A site that mixes aromatic rings with charged and polar side chains poses a double problem: a binder must cover the greasy surface without stranding the polar groups beside it. The target here, a Cof-type HAD-IIB family hydrolase, presented such a mixture to a helical minibinder of 85 residues. All structures and binding effects described here were computed, and none was measured.

Target sequence: MEGEEDMIKLFVSDLDDTLVYNVNHMQKEDERALCWLAEKGTNICFASGRFTHRIDEVVNRFAFPYYTTSLNGATMLLPDGKIFHESSFEDGIAQEIYRYIHKKGLADIVCANEQRYTKRKNEHHHTFETYMGVHIAEIEALEEEFGKTVHPAKLFVFGEEETIAALDQELRDTFQSEAEVFMSGKRYVDIMPRGVSKGSALRRLMEHLQIEANEVACIGDSFNDISMFEVTPHSFTLHHAHPYVKNKANHIVRSVEEAVMKLPLLV

Starting binder sequence: DIEEEIRRMVYLFSWFLDEDNIDDIIDYMSEEGISESDEKMQRILDYIADDRDDDLEDFLRDNHDDPHVRRIQELLILFARSKFA

A model of the two together, with the target as the first chain:
Amino acid sequence: MEGEEDMIKLFVSDLDDTLVYNVNHMQKEDERALCWLAEKGTNICFASGRFTHRIDEVVNRFAFPYYTTSLNGATMLLPDGKIFHESSFEDGIAQEIYRYIHKKGLADIVCANEQRYTKRKNEHHHTFETYMGVHIAEIEALEEEFGKTVHPAKLFVFGEEETIAALDQELRDTFQSEAEVFMSGKRYVDIMPRGVSKGSALRRLMEHLQIEANEVACIGDSFNDISMFEVTPHSFTLHHAHPYVKNKANHIVRSVEEAVMKLPLLV
Amino acid sequence: DIEEEIRRMVYLFSWFLDEDNIDDIIDYMSEEGISESDEKMQRILDYIADDRDDDLEDFLRDNHDDPHVRRIQELLILFARSKFA
């Protein structure tokens, strides 16, 4: 009856500033709430802008099976860790963008197949490897491998603040119909295949699980979570979120635990 | 090669940290045993909030032998790392 028709079958949680805070800290109440929800048979998905291994650092504490959406939807993993979906740029677009970036002398990281590549490492890449705990491989003719042995899911470009701000605008002006571009911080920009978002990844997972929008709940705190809020009426955000983000979600809560506790009320 | 390490570290901080993170950093530091009113921490955070990279480099260089400042640096690196995607 009501409970079965409106039962939440998938719960999607953002990570940073939603489930984890300050150096991967997760509240015990949130952990218990997710465990409880999984025990009730609800599918759990963690959706993040992080690389998969950075998601794993946090969520591999859970014994329940979970789906993973990494790189803001560019990569999706099944509970056993196998790649379910991997977005890629349309023919030639990654090469065009990469040559544009490289001609300007900017530092880049190309993310493909859960690996990271660059043409030539500089001091910024070494700083990145040293402090972020990642490896970046060098390929001298990297862009020649695009569409062959390398299938870019994301281009990460960094430099000085003023240069990056100008680059962001130029990329939007030139590639807005072929790629998703946004400035994730003052000194770097993310470039992802067209149509990549947490919301599009959520819709793909819903199709895989054969569930409807009213059977999904999601929680997030940031602009990249708005696309998930648009997929389901059971959308939650946090009190600390930007006012614009809060205006896009149907519920405002203090925590993942609170969102989970409210789910029975939605049935 | 202390100067190079400090430059790289300040670049890392400028990459991932700004005025929007200050309250969270203070909370984290407090959980790790650094008083919220710690003068060295507050000076470093003021430099981060105001994008005063050169002043931050000078401060860290002048205090590179201070175990307390090194502890604060370590905590900031961990915090910045947690912001990486």
């Amino acid at each position: 009856m009501e409970g079965e028709e409106d039962m939440i079958k998938l719960f999607v949680s953002d990570l940073d500033d939603t489930l984890v805070y300050n150096v991967n800290h997760m509240q015990k109440e949130d952990e218990r709430a997710l465990c409880w929800l999984a025990e009730k048979g609800t599918n759990i998905c963690f959706a993040s802008g992080r690389f998969t291994h950075r998601i794993d650092e946090v969520v591999n504490r859970f014994a329940f099976p979970y789906y993973t959406t990494s790189l803001n939807g560019a990569t999706m993993l099944l509970p056993d860790g196998k790649i379910f979906h991997e977005s890629s740029f349309e023919d030639g677009i990654a090469q065009e963008i990469y040559r544009y970036i490289h001609k300007k002398g900017l530092a880049d990281i190309v993310c493909a197949n859960e690996q990271r590549y660059t043409k030539r490492k500089n001091e910024h890449h070494h700083t990145f490897e040293t402090y972020m705990g990642v490896h970046i491989a060098e390929i001298e003719a990297l862009e020649e491998e695009f569409g062959k042995t390398v299938h870019p899911a994301k281009l990460f470009v960094f430099g000085e603040e003023e240069t990056i701000a100008a680059l962001d605008q130029e990329l939007r002006d030139t590639f807005q119909s072929e790629a998703e571009v946004f400035m994730s911080g003052k000194r770097y920009v993310d470039i992802m295949p067209r149509g990549v978002s947490k919301g599009s990844a959520l819709r793909r997972l819903m199709e895989h699980l054969q569930i409807e929008a009213n059977e999904v709940a999601c929680i997030g705190d940031s602009f990249n979570d708005i696309s998930m809020f648009e997929v389901t009426p059971h959308s939650f955000t946090l009190h600390h979120a930007h006012p614009y983000v809060k205006n896009k979600a149907n519920h405002i809560v203090r925590s993942v635990e609170e969102a989970v506790m409210k789910l029975p009320l939605l049935v | 090669d202390i100067e190079e390490e400090i430059r790289r570290m300040v670049y890392l901080f400028s990459w991932f940290l700004d005025e929007d993170n200050i309250d969270d950093i203070i909370d984290y530091m407090s959980e790790e045993g650094i008083s919220e009113s710690d003068e060295k921490m507050q000076r470093i955070l003021d430099y981060i909030a105001d994008d005063r990279d050169d002043d931050l480099e000078d401060f860290l260089r002048d205090n590179h032998d201070d175990p307390h400042v090194r502890r604060i640096q370590e905590l900031l690196i961990l915090f910045a790392r947690s912001k990486f995607a």

Each candidate was made by mutating the current lead, which at first was the starting binder.

The first candidate changed Arg8 to Met and Leu12 to Phe, both in helix 1. Versus the starting design, it was predicted to be the stronger binder. Met8 lay against the target's Thr127, as arginine had, and Phe12 inherited leucine's contacts with the target's Tyr131 and Met132. The binder's Trp15 also came to rest on Thr127. A larger ring may have covered the tyrosine and methionine more fully, but the gain could not be assigned to either mutation alone. Both were carried forward.

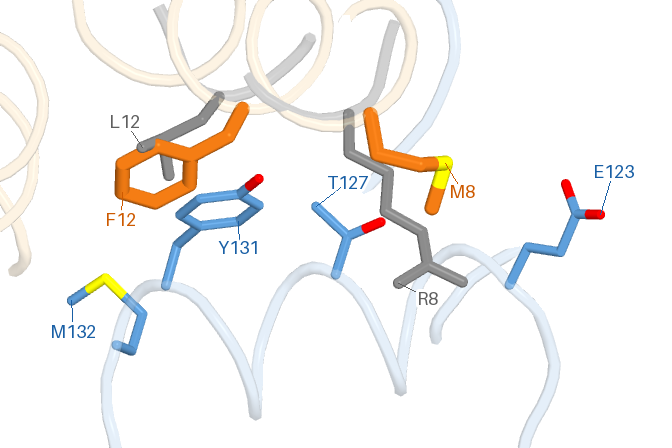
Arg8 to Met and Leu12 to Phe, with old side chains in gray, new ones in orange, and the target's Glu123, Thr127, Tyr131 and Met132 in blue. Here and below, any dashes link polar atoms that lie close in one sampled model; the discussion ignores those that don't recur across predictions.

The Asp27 to Asn mutation, in helix 2, left predicted affinity about the same. Aspartate had only grazed the target's Asn22, and asparagine made no lasting contact. A charge so peripheral probably contributed little, and the lead was retained.

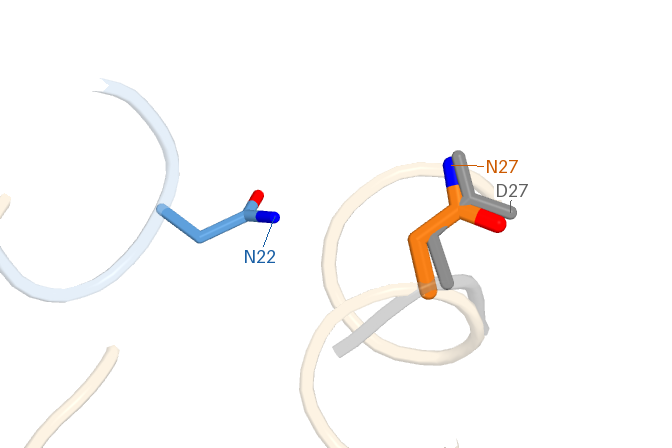
Asp27 to Asn, shown with the target's Asn22.

In silico, Met8 to Ser raised affinity for the target. Where methionine had rested against the target's Thr127, serine formed a hydrogen bond to it, while the binder's Phe79 lost contact with the target's Val23. A small polar side chain plausibly suited the neighbourhood of the threonine hydroxyl better than a long nonpolar one, although that particular bond need not have been the cause. This candidate became the current lead.

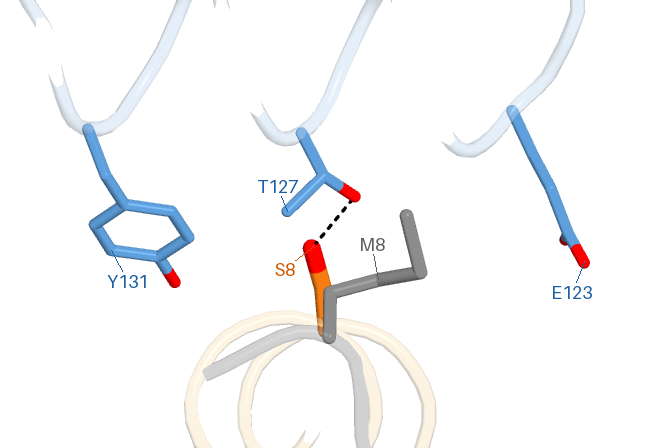
Met8 to Ser, shown with the target's Glu123, Thr127 and Tyr131.

Once Phe84 to Tyr was introduced in the binder's terminal loop, the modelled interaction persisted at about the same strength. Either ring nestled among the target's Phe51, Phe128, Met132 and Phe156, and the binder's Ala85 gained a contact with the target's Arg50. The pocket apparently accepted the extra hydroxyl without rewarding it, so Phe84 stayed.

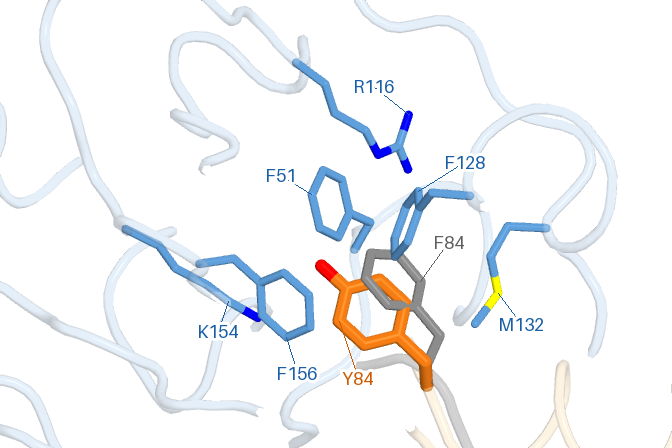
Phe84 to Tyr, shown with the target's Phe51, Arg116, Phe128, Met132, Lys154 and Phe156.

Another candidate combined Met9 to Leu, in helix 1, with Ala80 to Leu, in helix 5. Versus the current lead, it was predicted to be an equally good binder. Leu9 took over methionine's contact with the target's Tyr131, and Leu80 just reached the target's Met132, whereas alanine had lacked a regular partner. Among other shifts, the binder's Phe16 gained contacts with the target's Phe128 and Phe156, while its Ser8 lost the hydrogen bond to the target's Thr127. These changes may have cancelled or simply been minor. Neither mutation was kept.

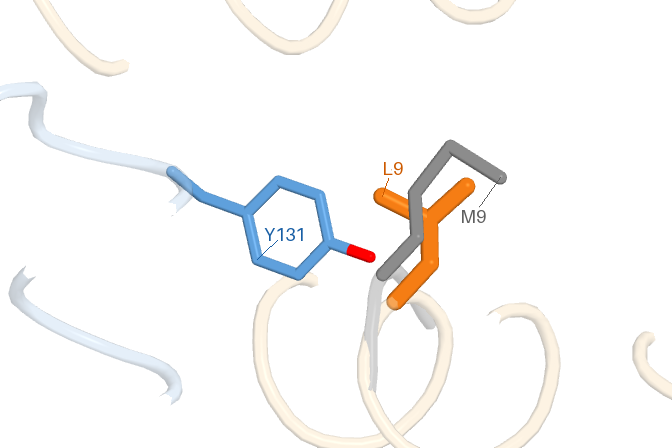
Met9 to Leu, shown with the target's Tyr131.

The Arg81 to Pro mutation, in helix 5, compromised predicted affinity. Arginine had hydrogen-bonded to the backbone of the target's Tyr131 and leaned on the adjacent Met132; proline preserved only the latter contact. The binder's Glu5 also lost a hydrogen bond with Tyr131, and its Phe16 lost contact with Met132. Proline cannot donate a hydrogen bond and tends to distort helices, so either property could have explained the decline. The lead kept Arg81.

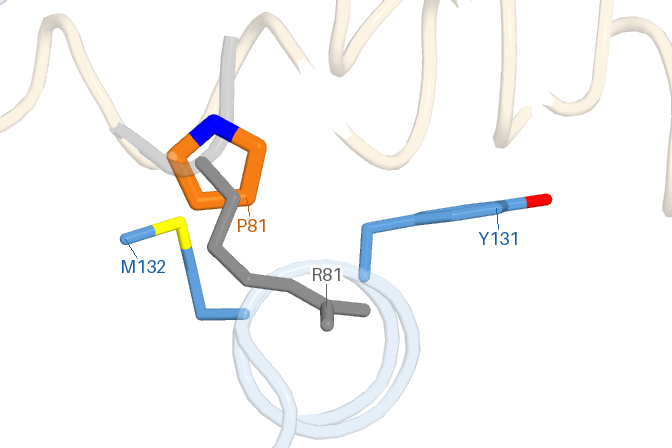
Arg81 to Pro, shown with the target's Tyr131 and Met132.

In silico, Glu5 to Asp in helix 1 did not appreciably alter affinity. Both residues made a backbone hydrogen bond with the target's Tyr131. Shortening the side chain by a methylene group preserved the charge and the contact, which probably accounted for the tie. The mutation was set aside.

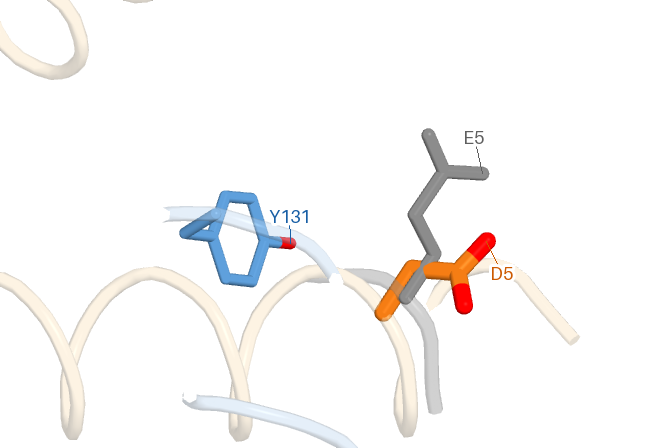
Glu5 to Asp, shown with the target's Tyr131.

When Leu78 to Glu was introduced in helix 5, the computed interaction held steady. Glutamate lay against the target's Val23 just as leucine had. Its methylene groups may have supplied enough nonpolar surface for this contact despite the charged tip. The lead remained as it was.

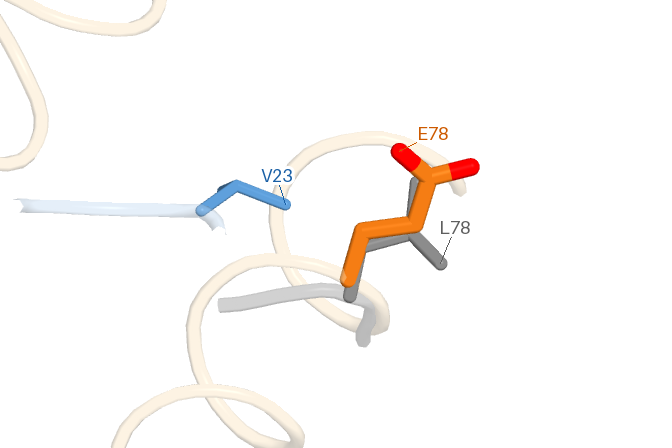
Leu78 to Glu, shown with the target's Val23.

The next candidate paired Tyr11 to Glu with Trp15 to Leu, both in helix 1, and was expected to bind about as well as the current lead. Tyr11 had simply rested on the target's His124, whereas Glu11 touched and hydrogen-bonded to both His124 and Thr127. Trp15 had spanned the target's His124, Thr127, Phe128 and Phe158; the smaller leucine reached only Phe158 and Arg187. New polar bonds might have offset lost packing, but this pair alone could not establish that. It was not adopted.

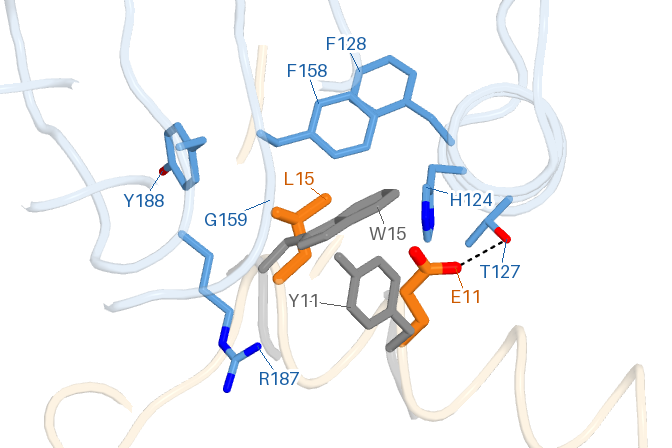
Tyr11 to Glu and Trp15 to Leu, shown with the target's His124, Thr127, Phe128, Phe158, Gly159, Arg187 and Tyr188.

Together, the Met9 to Tyr and Trp15 to Gly mutations spared predicted affinity. Tyr9 kept the packing against the target's Tyr131 and added a backbone hydrogen bond to it. Glycine surrendered tryptophan's broad contact and merely brushed the target's Glu161 and Lys186. Nearby, the binder's Tyr11 gained a hydrogen bond to the target's His124, and its Ser14 lost one to the target's Arg187. The contacts did not clearly explain why removing so large a ring was tolerated. The lead was unchanged.

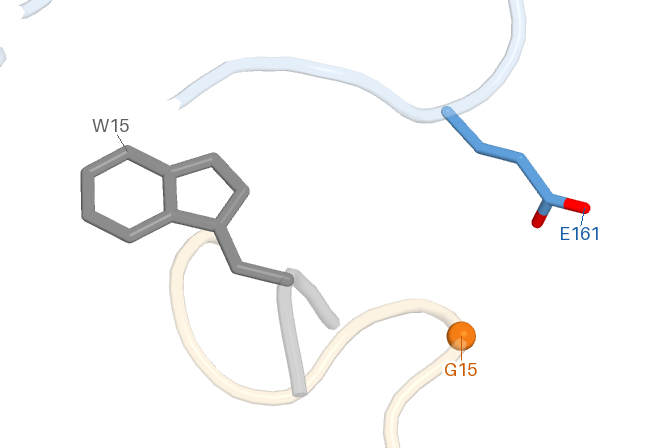
Trp15 to Gly, shown with the target's Glu161 and with the old binder superimposed on the new pose.

In silico, Ser82 to Gln in helix 5, combined with Ala85 to Tyr at the terminus, made little difference to affinity. Both original residues had made only glancing contacts. Gln82 hydrogen-bonded to the backbone of the target's Val23, while Tyr85 settled against the target's Gly49, Arg50, Phe51 and Phe156 and hydrogen-bonded to its Lys154. The cost of ordering these larger side chains and stripping their water may have consumed any benefit. Neither was carried forward.

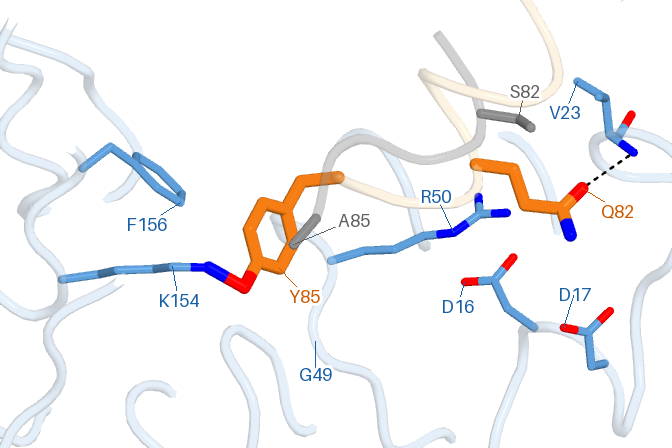
Ser82 to Gln and Ala85 to Tyr, shown with the target's Asp16, Asp17, Val23, Gly49, Arg50, Lys154 and Phe156.

Once Phe84 to Arg was introduced, the predicted interaction remained about as strong. Arginine gave up the ring's contacts with the target's Phe51 and Phe128, kept Met132 and Phe156, and reached Tyr188. It also formed a salt bridge with the target's Asp190, though close to the like charge of Lys154. The ion pair may have compensated for lost aromatic packing and some repulsion. The lead kept phenylalanine.

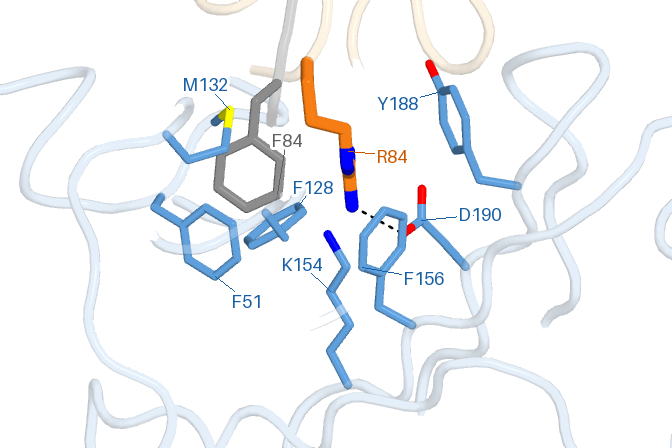
Phe84 to Arg, shown with the target's Phe51, Phe128, Met132, Lys154, Phe156, Tyr188 and Asp190.

A further candidate changed Phe12 to Val, in helix 1, and Tyr28 to Leu, in helix 2. Versus the current lead, it was predicted to be a far weaker binder. Valine still touched the target's Tyr131 but no longer reached Met132, and the binder's Ser8 lost its hydrogen bond to the target's Thr127. Leu28 preserved tyrosine's contacts with the target's Asn22 and Val23. Valine is short and poorly suited to helices, which made position 12 a plausible source of the loss, but two rings had been removed at once and their effects could not be separated. Both mutations were discarded.

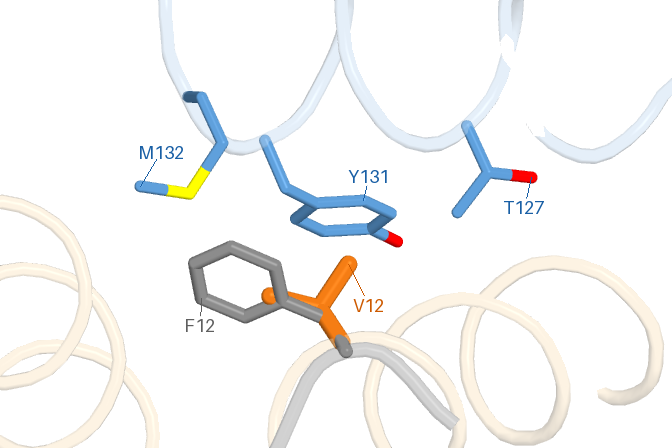
Phe12 to Val, shown with the target's Thr127, Tyr131 and Met132.

The Phe16 to Leu mutation, in helix 1, preserved computed affinity. Leucine stayed against the target's Tyr188 but lost phenylalanine's contact with Met132, while the binder's Asp18 gained a salt bridge with the target's Lys186. A smaller hydrophobic residue seemed adequate here, perhaps helped by that ion pair. The lead was retained.

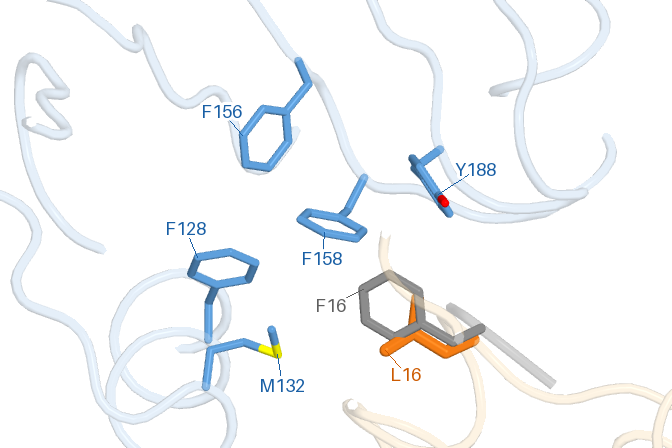
Phe16 to Leu, shown with the target's Phe128, Met132, Phe156, Phe158 and Tyr188.

In silico, Tyr11 to Glu on its own raised affinity for the target. Glutamate maintained tyrosine's packing against the target's His124 and added hydrogen bonds to His124 and Thr127. The binder's Ser8 still touched that threonine but moved its hydrogen bond to the target's Tyr131, and the binder's Phe79 met the target's Asn22. A carboxylate is a good acceptor for histidine and threonine donors, which probably explained the gain. Because the same mutation had only tied when paired with Trp15 to Leu, that leucine had apparently carried a cost. This candidate became the current lead.

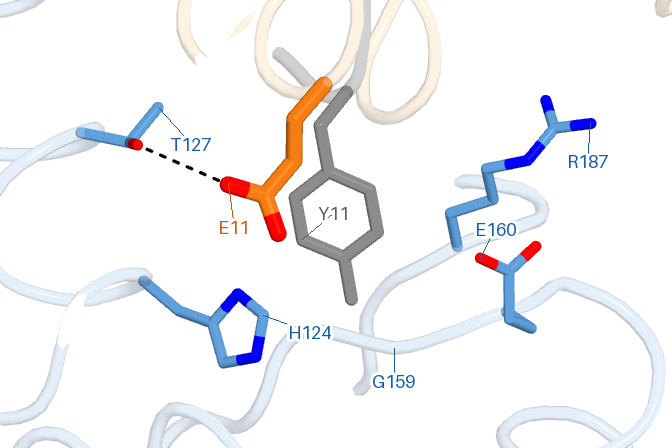
Tyr11 to Glu, shown with the target's His124, Thr127, Gly159, Glu160 and Arg187.

Once Ile77 to Phe was introduced in helix 5, the modelled interaction weakened. Both side chains lay against the target's Tyr131, but the binder's Arg81 and Ser82 lost their hydrogen bonds to the target backbone at Tyr131 and Asn22, respectively. The bulkier ring may have nudged the helix out of position. Ile77 was kept.

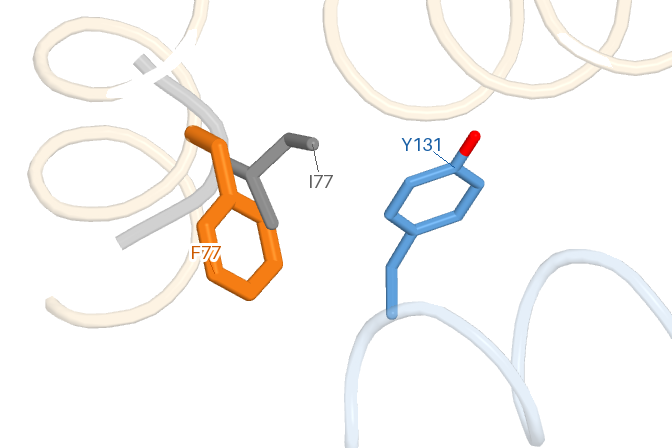
Ile77 to Phe, shown with the target's Tyr131.

The best design overall thus differed from the start by Arg8 to Ser, Tyr11 to Glu and Leu12 to Phe. It was predicted to bind far better than the starting binder, and its interface was modelled with confidence.

Final binder sequence: DIEEEIRSMVEFFSWFLDEDNIDDIIDYMSEEGISESDEKMQRILDYIADDRDDDLEDFLRDNHDDPHVRRIQELLILFARSKFA

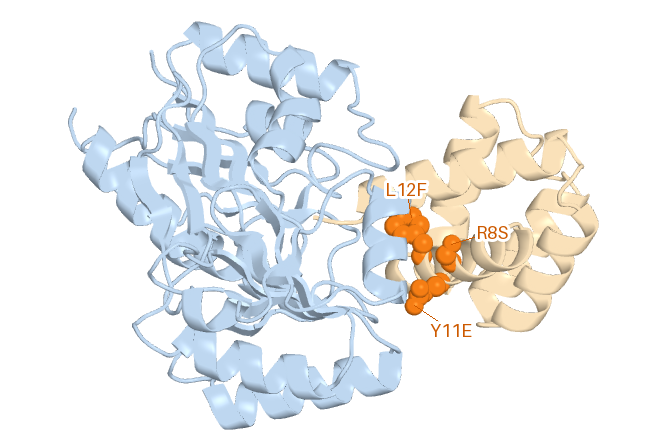
The whole final complex, with the target in pale blue, the binder in pale orange, and side chains that differ from the start as orange spheres.

Taken together, the predictions favored a binder whose first helix matched the target's surface from His124 to Met132, polar group to polar group and ring to hydrophobic patch. That meant a small hydroxyl-bearing residue at binder position 8, beside Thr127 and Tyr131, and a carboxylate at 11, facing His124 and Thr127. Phenylalanine at 12, over Tyr131 and Met132, was also favored, although only paired mutations supported it. Tryptophan at 15 outperformed leucine alongside Glu11, yet glycine was tolerated alongside Tyr9.

In helix 5, the predictions favored isoleucine over phenylalanine at 77, and arginine, bonded to the target backbone, over proline at 81. Binder position 84 occupied a largely aromatic pocket but accepted tyrosine or arginine, and position 16 accepted leucine. The substitutions tried at 5, 9, 27, 78, 80, 82 and 85 brought no net benefit, even where they added contacts. The changes to avoid, on this computed evidence, were proline at 81, a bulky ring at 77, and the joint replacement of the aromatic residues at 12 and 28 with smaller aliphatic ones.